The target is holo-[acyl-carrier-protein] synthase from Bacillota.

Target sequence: MIIGVGCDIVEISRISLEIGERILTDLEKKLCEDFNENRKLEFIAGRFCAKEAIVKALNKKVLLSDIEVLYKDDKPYCKFEDYKISVSISHEKNYAIAFAICEKDI

Starting binder sequence: HLSASRAAPSGNLPPSVRRQVERMLSQPLTADELERVTRQYVAQAEDHLARARRRGDPELERLMAGVRGGSFEVYERLLREMQ

This is the structural model for those sequences.
Amino acid sequence: MIIGVGCDIVEISRISLEIGERILTDLEKKLCEDFNENRKLEFIAGRFCAKEAIVKALNKKVLLSDIEVLYKDDKPYCKFEDYKISVSISHEKNYAIAFAICEKDI
Amino acid sequence: HLSASRAAPSGNLPPSVRRQVERMLSQPLTADELERVTRQYVAQAEDHLARARRRGDPELERLMAGVRGGSFEVYERLLREMQ
């Protein structure tokens, strides 16, 4: 059953490496460790945007650093507690846009 | 055999967004789920569009208008660009 959806957008130029240190998990940091700075900022922007959308879809207080977004079958993948979370992330020039769907199994 | 009646959507959820949601879930939306998704998506997308207009940023406004209208390309391109 869908318990919520979330949508968020972030301007990539407002993203810093410090934000990445605060919100990324160790596995997410490993995914981008070899990126140059511009690509790393785009990655951080996508994760920030996706995690904000996930928080809206969960409709509860969750730290962004407690949410982990990896890849499965070349798609963003997120598992958090007993929720099934589907995520779509887009980059368009200076912006990242994310959409999240939160389901809870019975 | 019970047949689940799927009420016609009463909201403004773009068909492309509905198709994407059903594809992500691998199942059709129930009437209650469709209403919830429609209300939450539209409210959030319109809030972002209003913020874009207040900033006076025409590129952001075009992006958020596309999100509100259900531009499928916006949601799908990221998967390719992140690889």

Every structure and every effect on binding described here was predicted by computation, not measured.

## Mutant 1: V17W, L29F, Y41F

In the starting binder, V17 in helix 1 had no steady contact, loop residue L29 grazed target I2, and Y41 in helix 2 rested on target F99. The mutant was predicted to bind far more tightly and became the working design.

The binder shifted position. W17 lay against target I9, E92, Y95 and I97, F29 reached I2 and I101, and F41 covered V5, F99 and I101. Aromatic rings probably suited these largely nonpolar strands, though the gain cannot be divided among the three mutations.

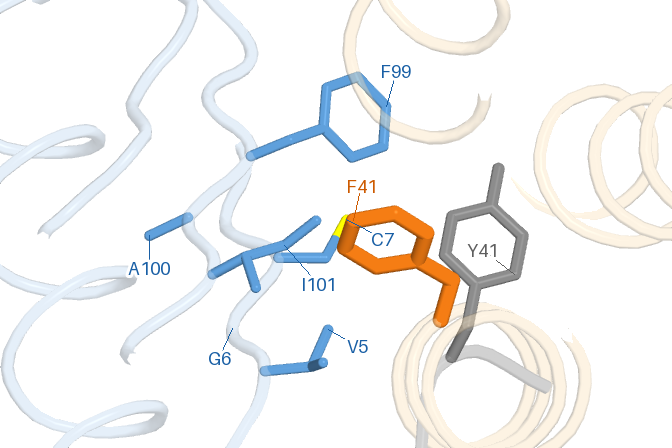
Y41F near target V5, F99 and I101, with the old side chain gray, the new one orange and target residues blue. Each close-up shows one of several predicted models, with close polar atoms joined by dashes; the text follows the consensus of the predictions, so the two can differ.

## Mutant 2: M24R, L60N

Binder M24, in helix 1, spanned target S86 to S88 and F99 to I101, while L60 in helix 3 touched I9 and Y95. The pair scored far below the working design and was dropped.

In an altered pose, R24 kept only target S88 and F99. N60 hydrogen-bonded to target N94 and stayed on Y95 but left I9. Both mutations put polar groups where nonpolar ones had packed, a likely source of the loss.

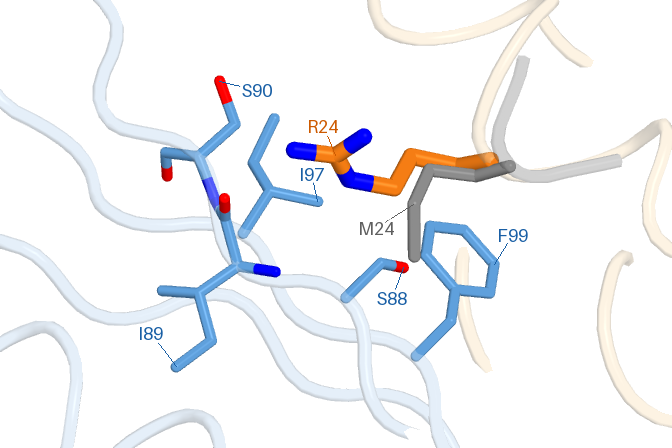
M24R near target S88 and F99, with the old binder laid onto the new pose.

## Mutant 3: F29V, Q44R

Binder F29 lay on target I2 and I101. Q44, in helix 2, hydrogen-bonded to the backbone of target V5 and C7. Replacing both was computed to be strongly unfavorable.

The binder moved, and V29 made no steady contact. R44 kept the bond to target V5 but traded the one to C7 for the backbone of K56. Valine was probably too short, and arginine may have fitted the strand less well than glutamine, whose amide can both donate and accept hydrogen bonds.

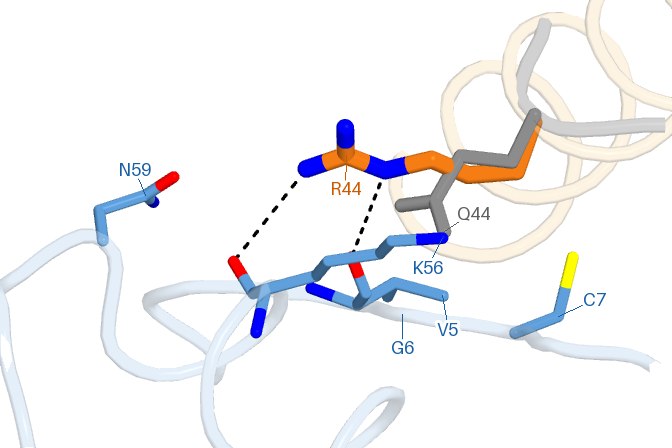
Q44R beside target V5, C7 and K56.

## Mutant 4: E33I, F41V

In binder helix 2, E33 touched target I2, and F41 covered V5, F99 and I101. This mutant was predicted to bind much more weakly.

No reliable placement emerged, so its contacts are unknown. Shrinking the ring to valine may have left a hollow in the interface, but E33I could also have contributed.

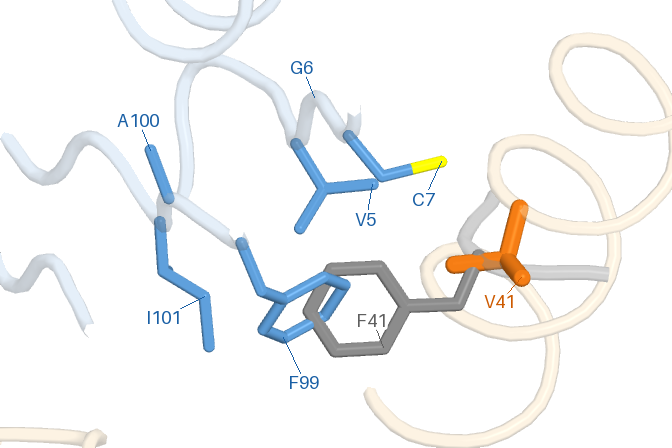
F41V with target V5, F99 and I101.

## Mutant 5: P14R, E33F, L63W

Binder P14, in a loop, rested on target E92, E33 on I2, and L63 of helix 3 on Y95. The three mutations together scored far below the working design.

The complex could not be modelled with confidence. All three side chains grew, so crowding is possible, but there were no contacts to confirm it.

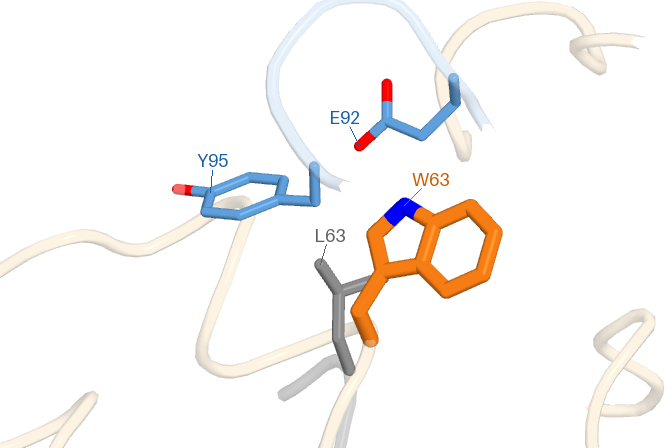
L63W near target E92 and Y95.

## Mutant 6: S16A, M64F

Binder S16, in helix 1, hydrogen-bonded to target S90 and E92, and M64 in helix 3 touched I9. Predicted binding was much weaker with these two replaced.

Lacking a hydroxyl, A16 only brushed its former partners. F64 still met target I9, but binder H48 lost its contact there. The missing hydrogen bonds, a rigid ring disturbing its neighbors, or both may have been responsible.

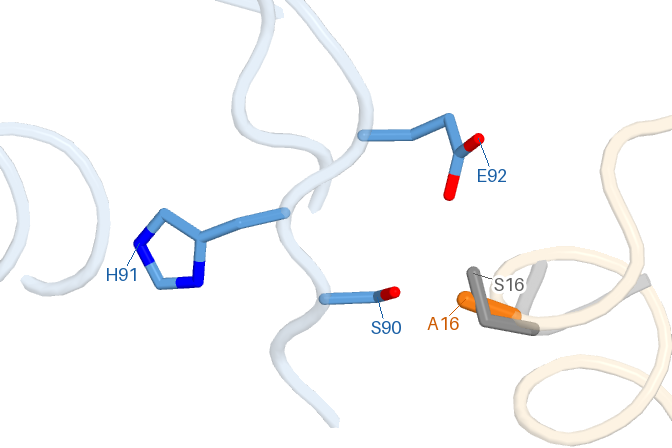
S16A beside target S90 and E92.

## Mutant 7: F41Y, H48W, L60R

Binder F41 sat on target V5, F99 and I101, and L60 on I9 and Y95. H48, in helix 2, touched target D8 and I9 and hydrogen-bonded to K56 and the C7 backbone. The combination was computed to be highly unfavorable.

It yielded no trustworthy pose. The starting binder had docked with tyrosine at 41, so suspicion falls more on the bulk of W48 or the charge of R60 beside a nonpolar patch.

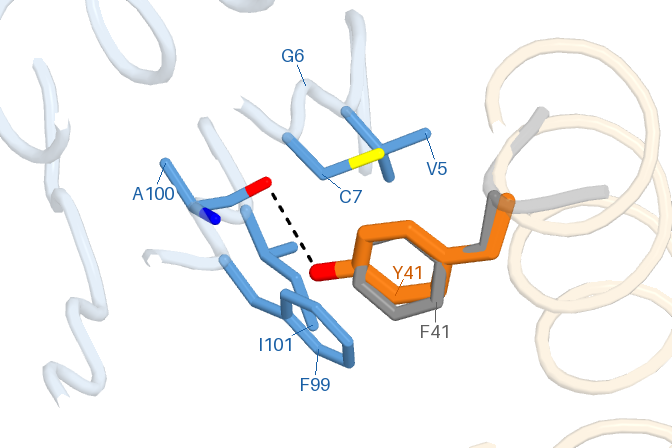
F41Y with target V5, F99 and I101.

## Mutant 8: P14N, Q44N, R55E

Binder P14 touched target E92, Q44 bonded to the V5 and C7 backbone, and R55 in helix 2 sat near the like charge of target R14. The mutant scored far below the working design.

E55 did form a salt bridge with target R14. However, N14 scarcely reached E92, N44 kept only the C7 bond, and binder W17 lost target I9 and Y95. Asparagine, one carbon shorter than glutamine, may have been unable to bridge both backbone sites.

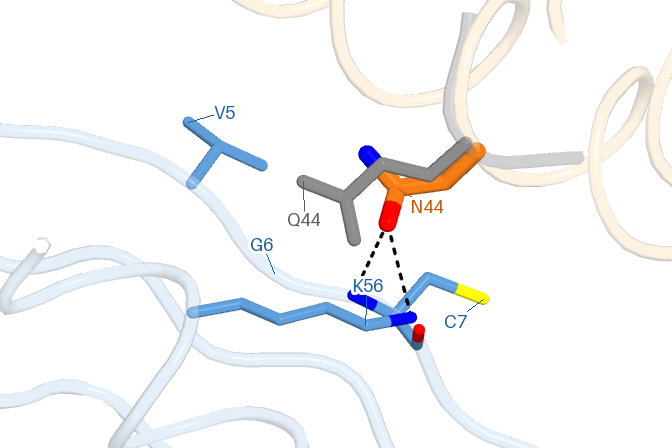
Q44N beside target V5, G6 and C7.

## Mutant 9: Q27A, Q40M, L63Y

Binder Q27, in a loop, hydrogen-bonded to target S86, Q40 in helix 2 bonded to the V5 backbone, and L63 touched Y95. The mutant was predicted to bind more tightly and became the working design.

A27 made no steady contact, M40 lay across target G4 and V5, and Y63 stayed on Y95. Binder R36 also gained a hydrogen bond to the backbone of target I2. That bond and the altered packing may have outweighed the two hydrogen bonds given up.

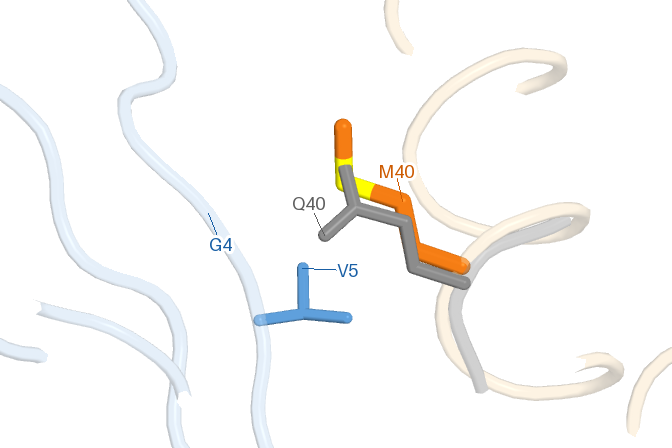
Q40M over target G4 and V5.

## Mutant 10: P14M, V37M, F41R

Binder P14 rested on target E92. In helix 2, V37 touched target I2, V5 and I101, next to F41 on V5, F99 and I101. These mutations were computed to be very unfavorable.

The binder found no dependable position. Burying arginine's charge among nonpolar residues is a plausible cause, and the longer M37 may have crowded the same patch.

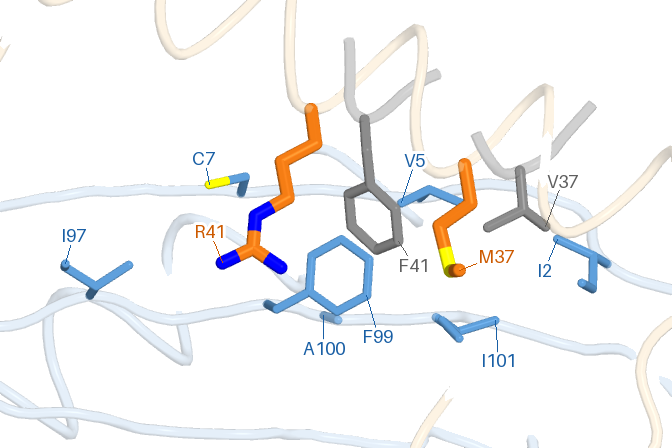
F41R and V37M near target I2, V5, F99 and I101.

## Mutant 11: Q20A, Q44L

Binder Q20, in helix 1, hydrogen-bonded to target S88 and lay against S90 and F99. Q44 touched target G6 and bonded to the C7 backbone. Without these glutamines, the binder was predicted to bind far more weakly.

Its placement was too uncertain to show contacts. Neither new side chain can form hydrogen bonds, so two polar anchors were probably lost at once.

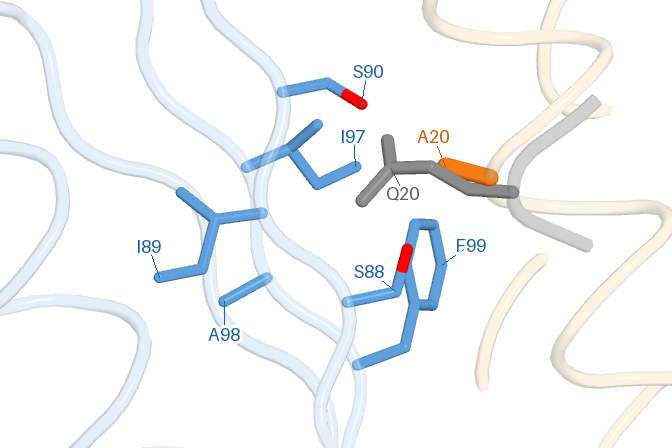
Q20A near target S88, S90 and F99.

## Mutant 12: A27Q, S71I

Neither binder A27 nor S71, in helix 3, had a steady contact with the target. The mutant scored above the working design and took its place.

The restored Q27 regained its hydrogen bond to target S86, and binder F41 added a contact with G6. I71 remained off the interface. The recovered bond may explain the gain, although an indirect effect of isoleucine on the binder's fold cannot be excluded.

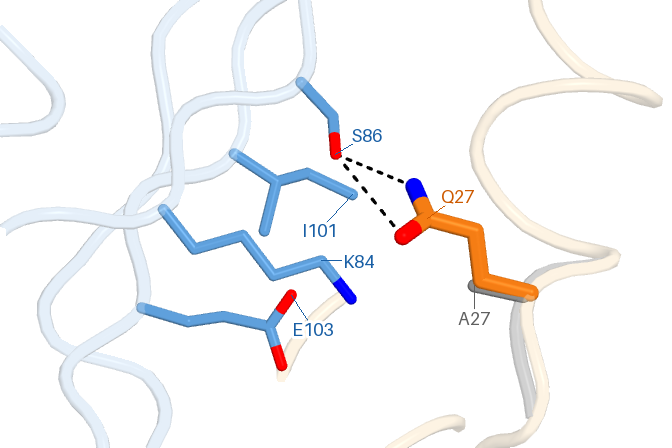
A27Q near target K84 and S86.

## Mutant 13: P14D, R36E, E59K

Binder P14 touched target E92, R36 in helix 2 bonded to the I2 backbone, and E59 in helix 3 bonded to Y95. Predicted binding was essentially unchanged, and the working design was kept.

D14 lost contact, E36 touched target I2 without the bond, and K59 barely reached Y95. New hydrogen bonds may have compensated: the backbone of binder W17 replaced S16 at target S90, and binder Q27 reached K84.

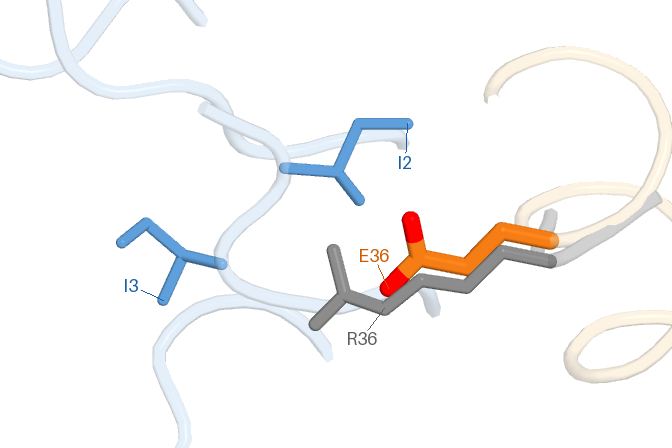
R36E beside target I2 and I3.

## Mutant 14: P14R, M40Q, D57R

Binder P14 lay on target E92 and M40 on G4 and V5, while loop residue D57 sat near the like charge of E11. The mutant scored about level with the working design and was not adopted.

Binder R14 grazed target E42 and H91, and Q40 touched only V5. R57 formed a salt bridge with target E11 but approached target R14, perhaps trading one repulsion for another. The tolerance of P14R here suggests that E33F or L63W mattered more in mutant 5.

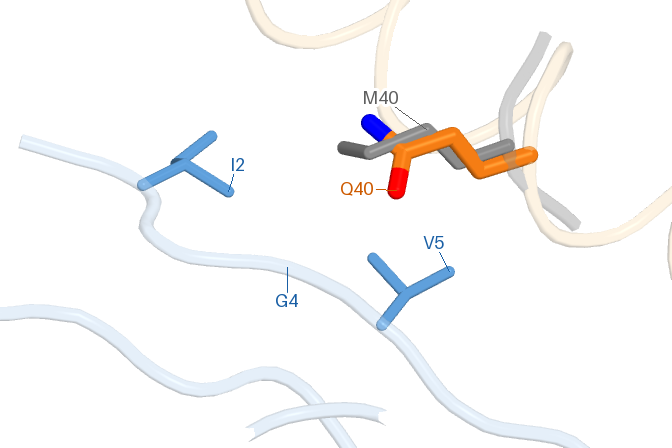
M40Q near target G4 and V5.

## Mutant 15: R36K, R55L

Binder R36 touched target I2 and bonded to its backbone, and R55 lay near target R14. The pair was computed to be neutral, leaving the working design in place.

K36 preserved both interactions, as another long, positive side chain might. L55 made no steady contact, and binder Q20 lost a hydrogen bond to target S88. Removing the repulsion at 55 brought no evident benefit, possibly because water already screened it.

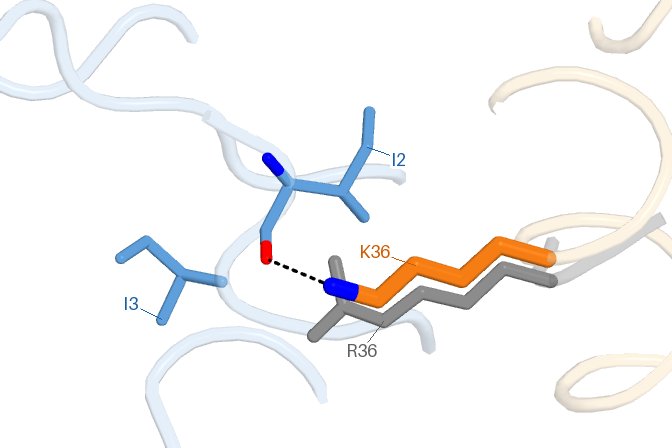
R36K beside target I2 and I3.

## Mutant 16: E33V, R36Y, Q44V

Binder E33 and R36 both touched target I2, and Q44 bonded to the V5 and C7 backbone. The mutant was predicted to bind much more weakly and was set aside.

No credible pose was obtained. Valine cannot make glutamine's hydrogen bonds and is poorly suited to helices, so either valine could have hurt.

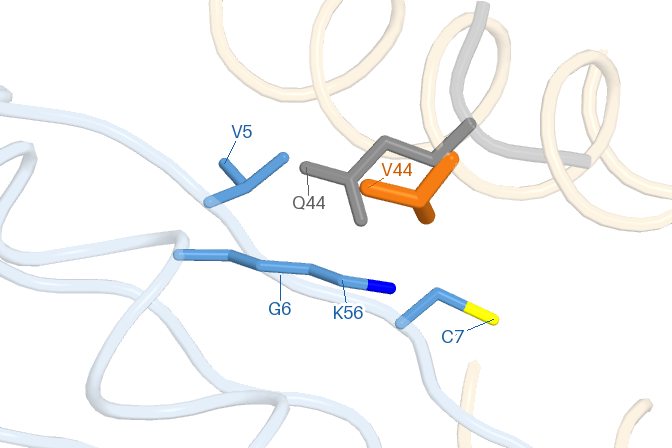
Q44V near target V5 and C7, with the mutant laid onto the earlier design's pose.

## The final design

Mutant 12 was the best overall and scored far above the start, with a confidently predicted interface. It carried V17W, L29F, Y41F, Q40M, L63Y and S71I.

Final binder sequence: HLSASRAAPSGNLPPSWRRQVERMLSQPFTADELERVTRMFVAQAEDHLARARRRGDPELERYMAGVRGGIFEVYERLLREMQ

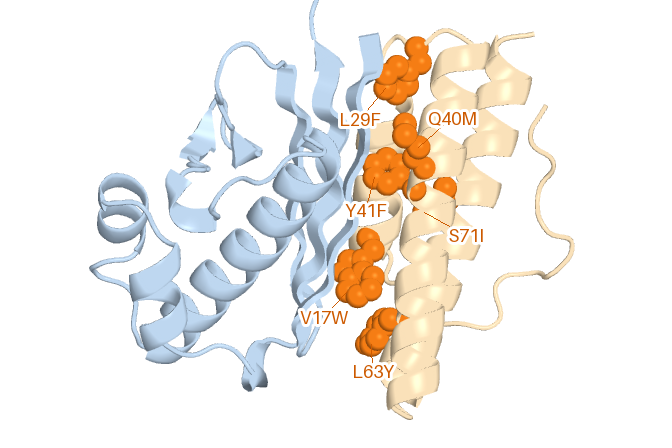
The final complex, with the target pale blue, the binder pale orange and side chains that differ from the start as orange spheres.

## What this target wants

The predictions favored nonpolar coverage of the target's strands. Binder F41, V37, M24 and F29 shared the patch formed by target I2, V5, F99 and I101, while W17 and L60 covered I9 and Y95. Aromatic rings at 17, 29 and 41 arrived together in the one large gain.

They also favored polar side chains of the right reach: binder Q44 and H48 along the backbone of target V5 and C7, and S16, Q20 and Q27 at target S90, S88 and S86. Binder positions 14, 36, 40, 55, 57 and 59 each tolerated some change, and new salt bridges gave no clear advantage.

The predictions argued against shrinking binder F29 or F41, making 24, 41 or 60 strongly polar or charged, and replacing E33 or Q44. Every mutant that altered either of those two scored far lower, though the contacts did not explain why for E33. Since mutations always came in groups, each preference remains an inference.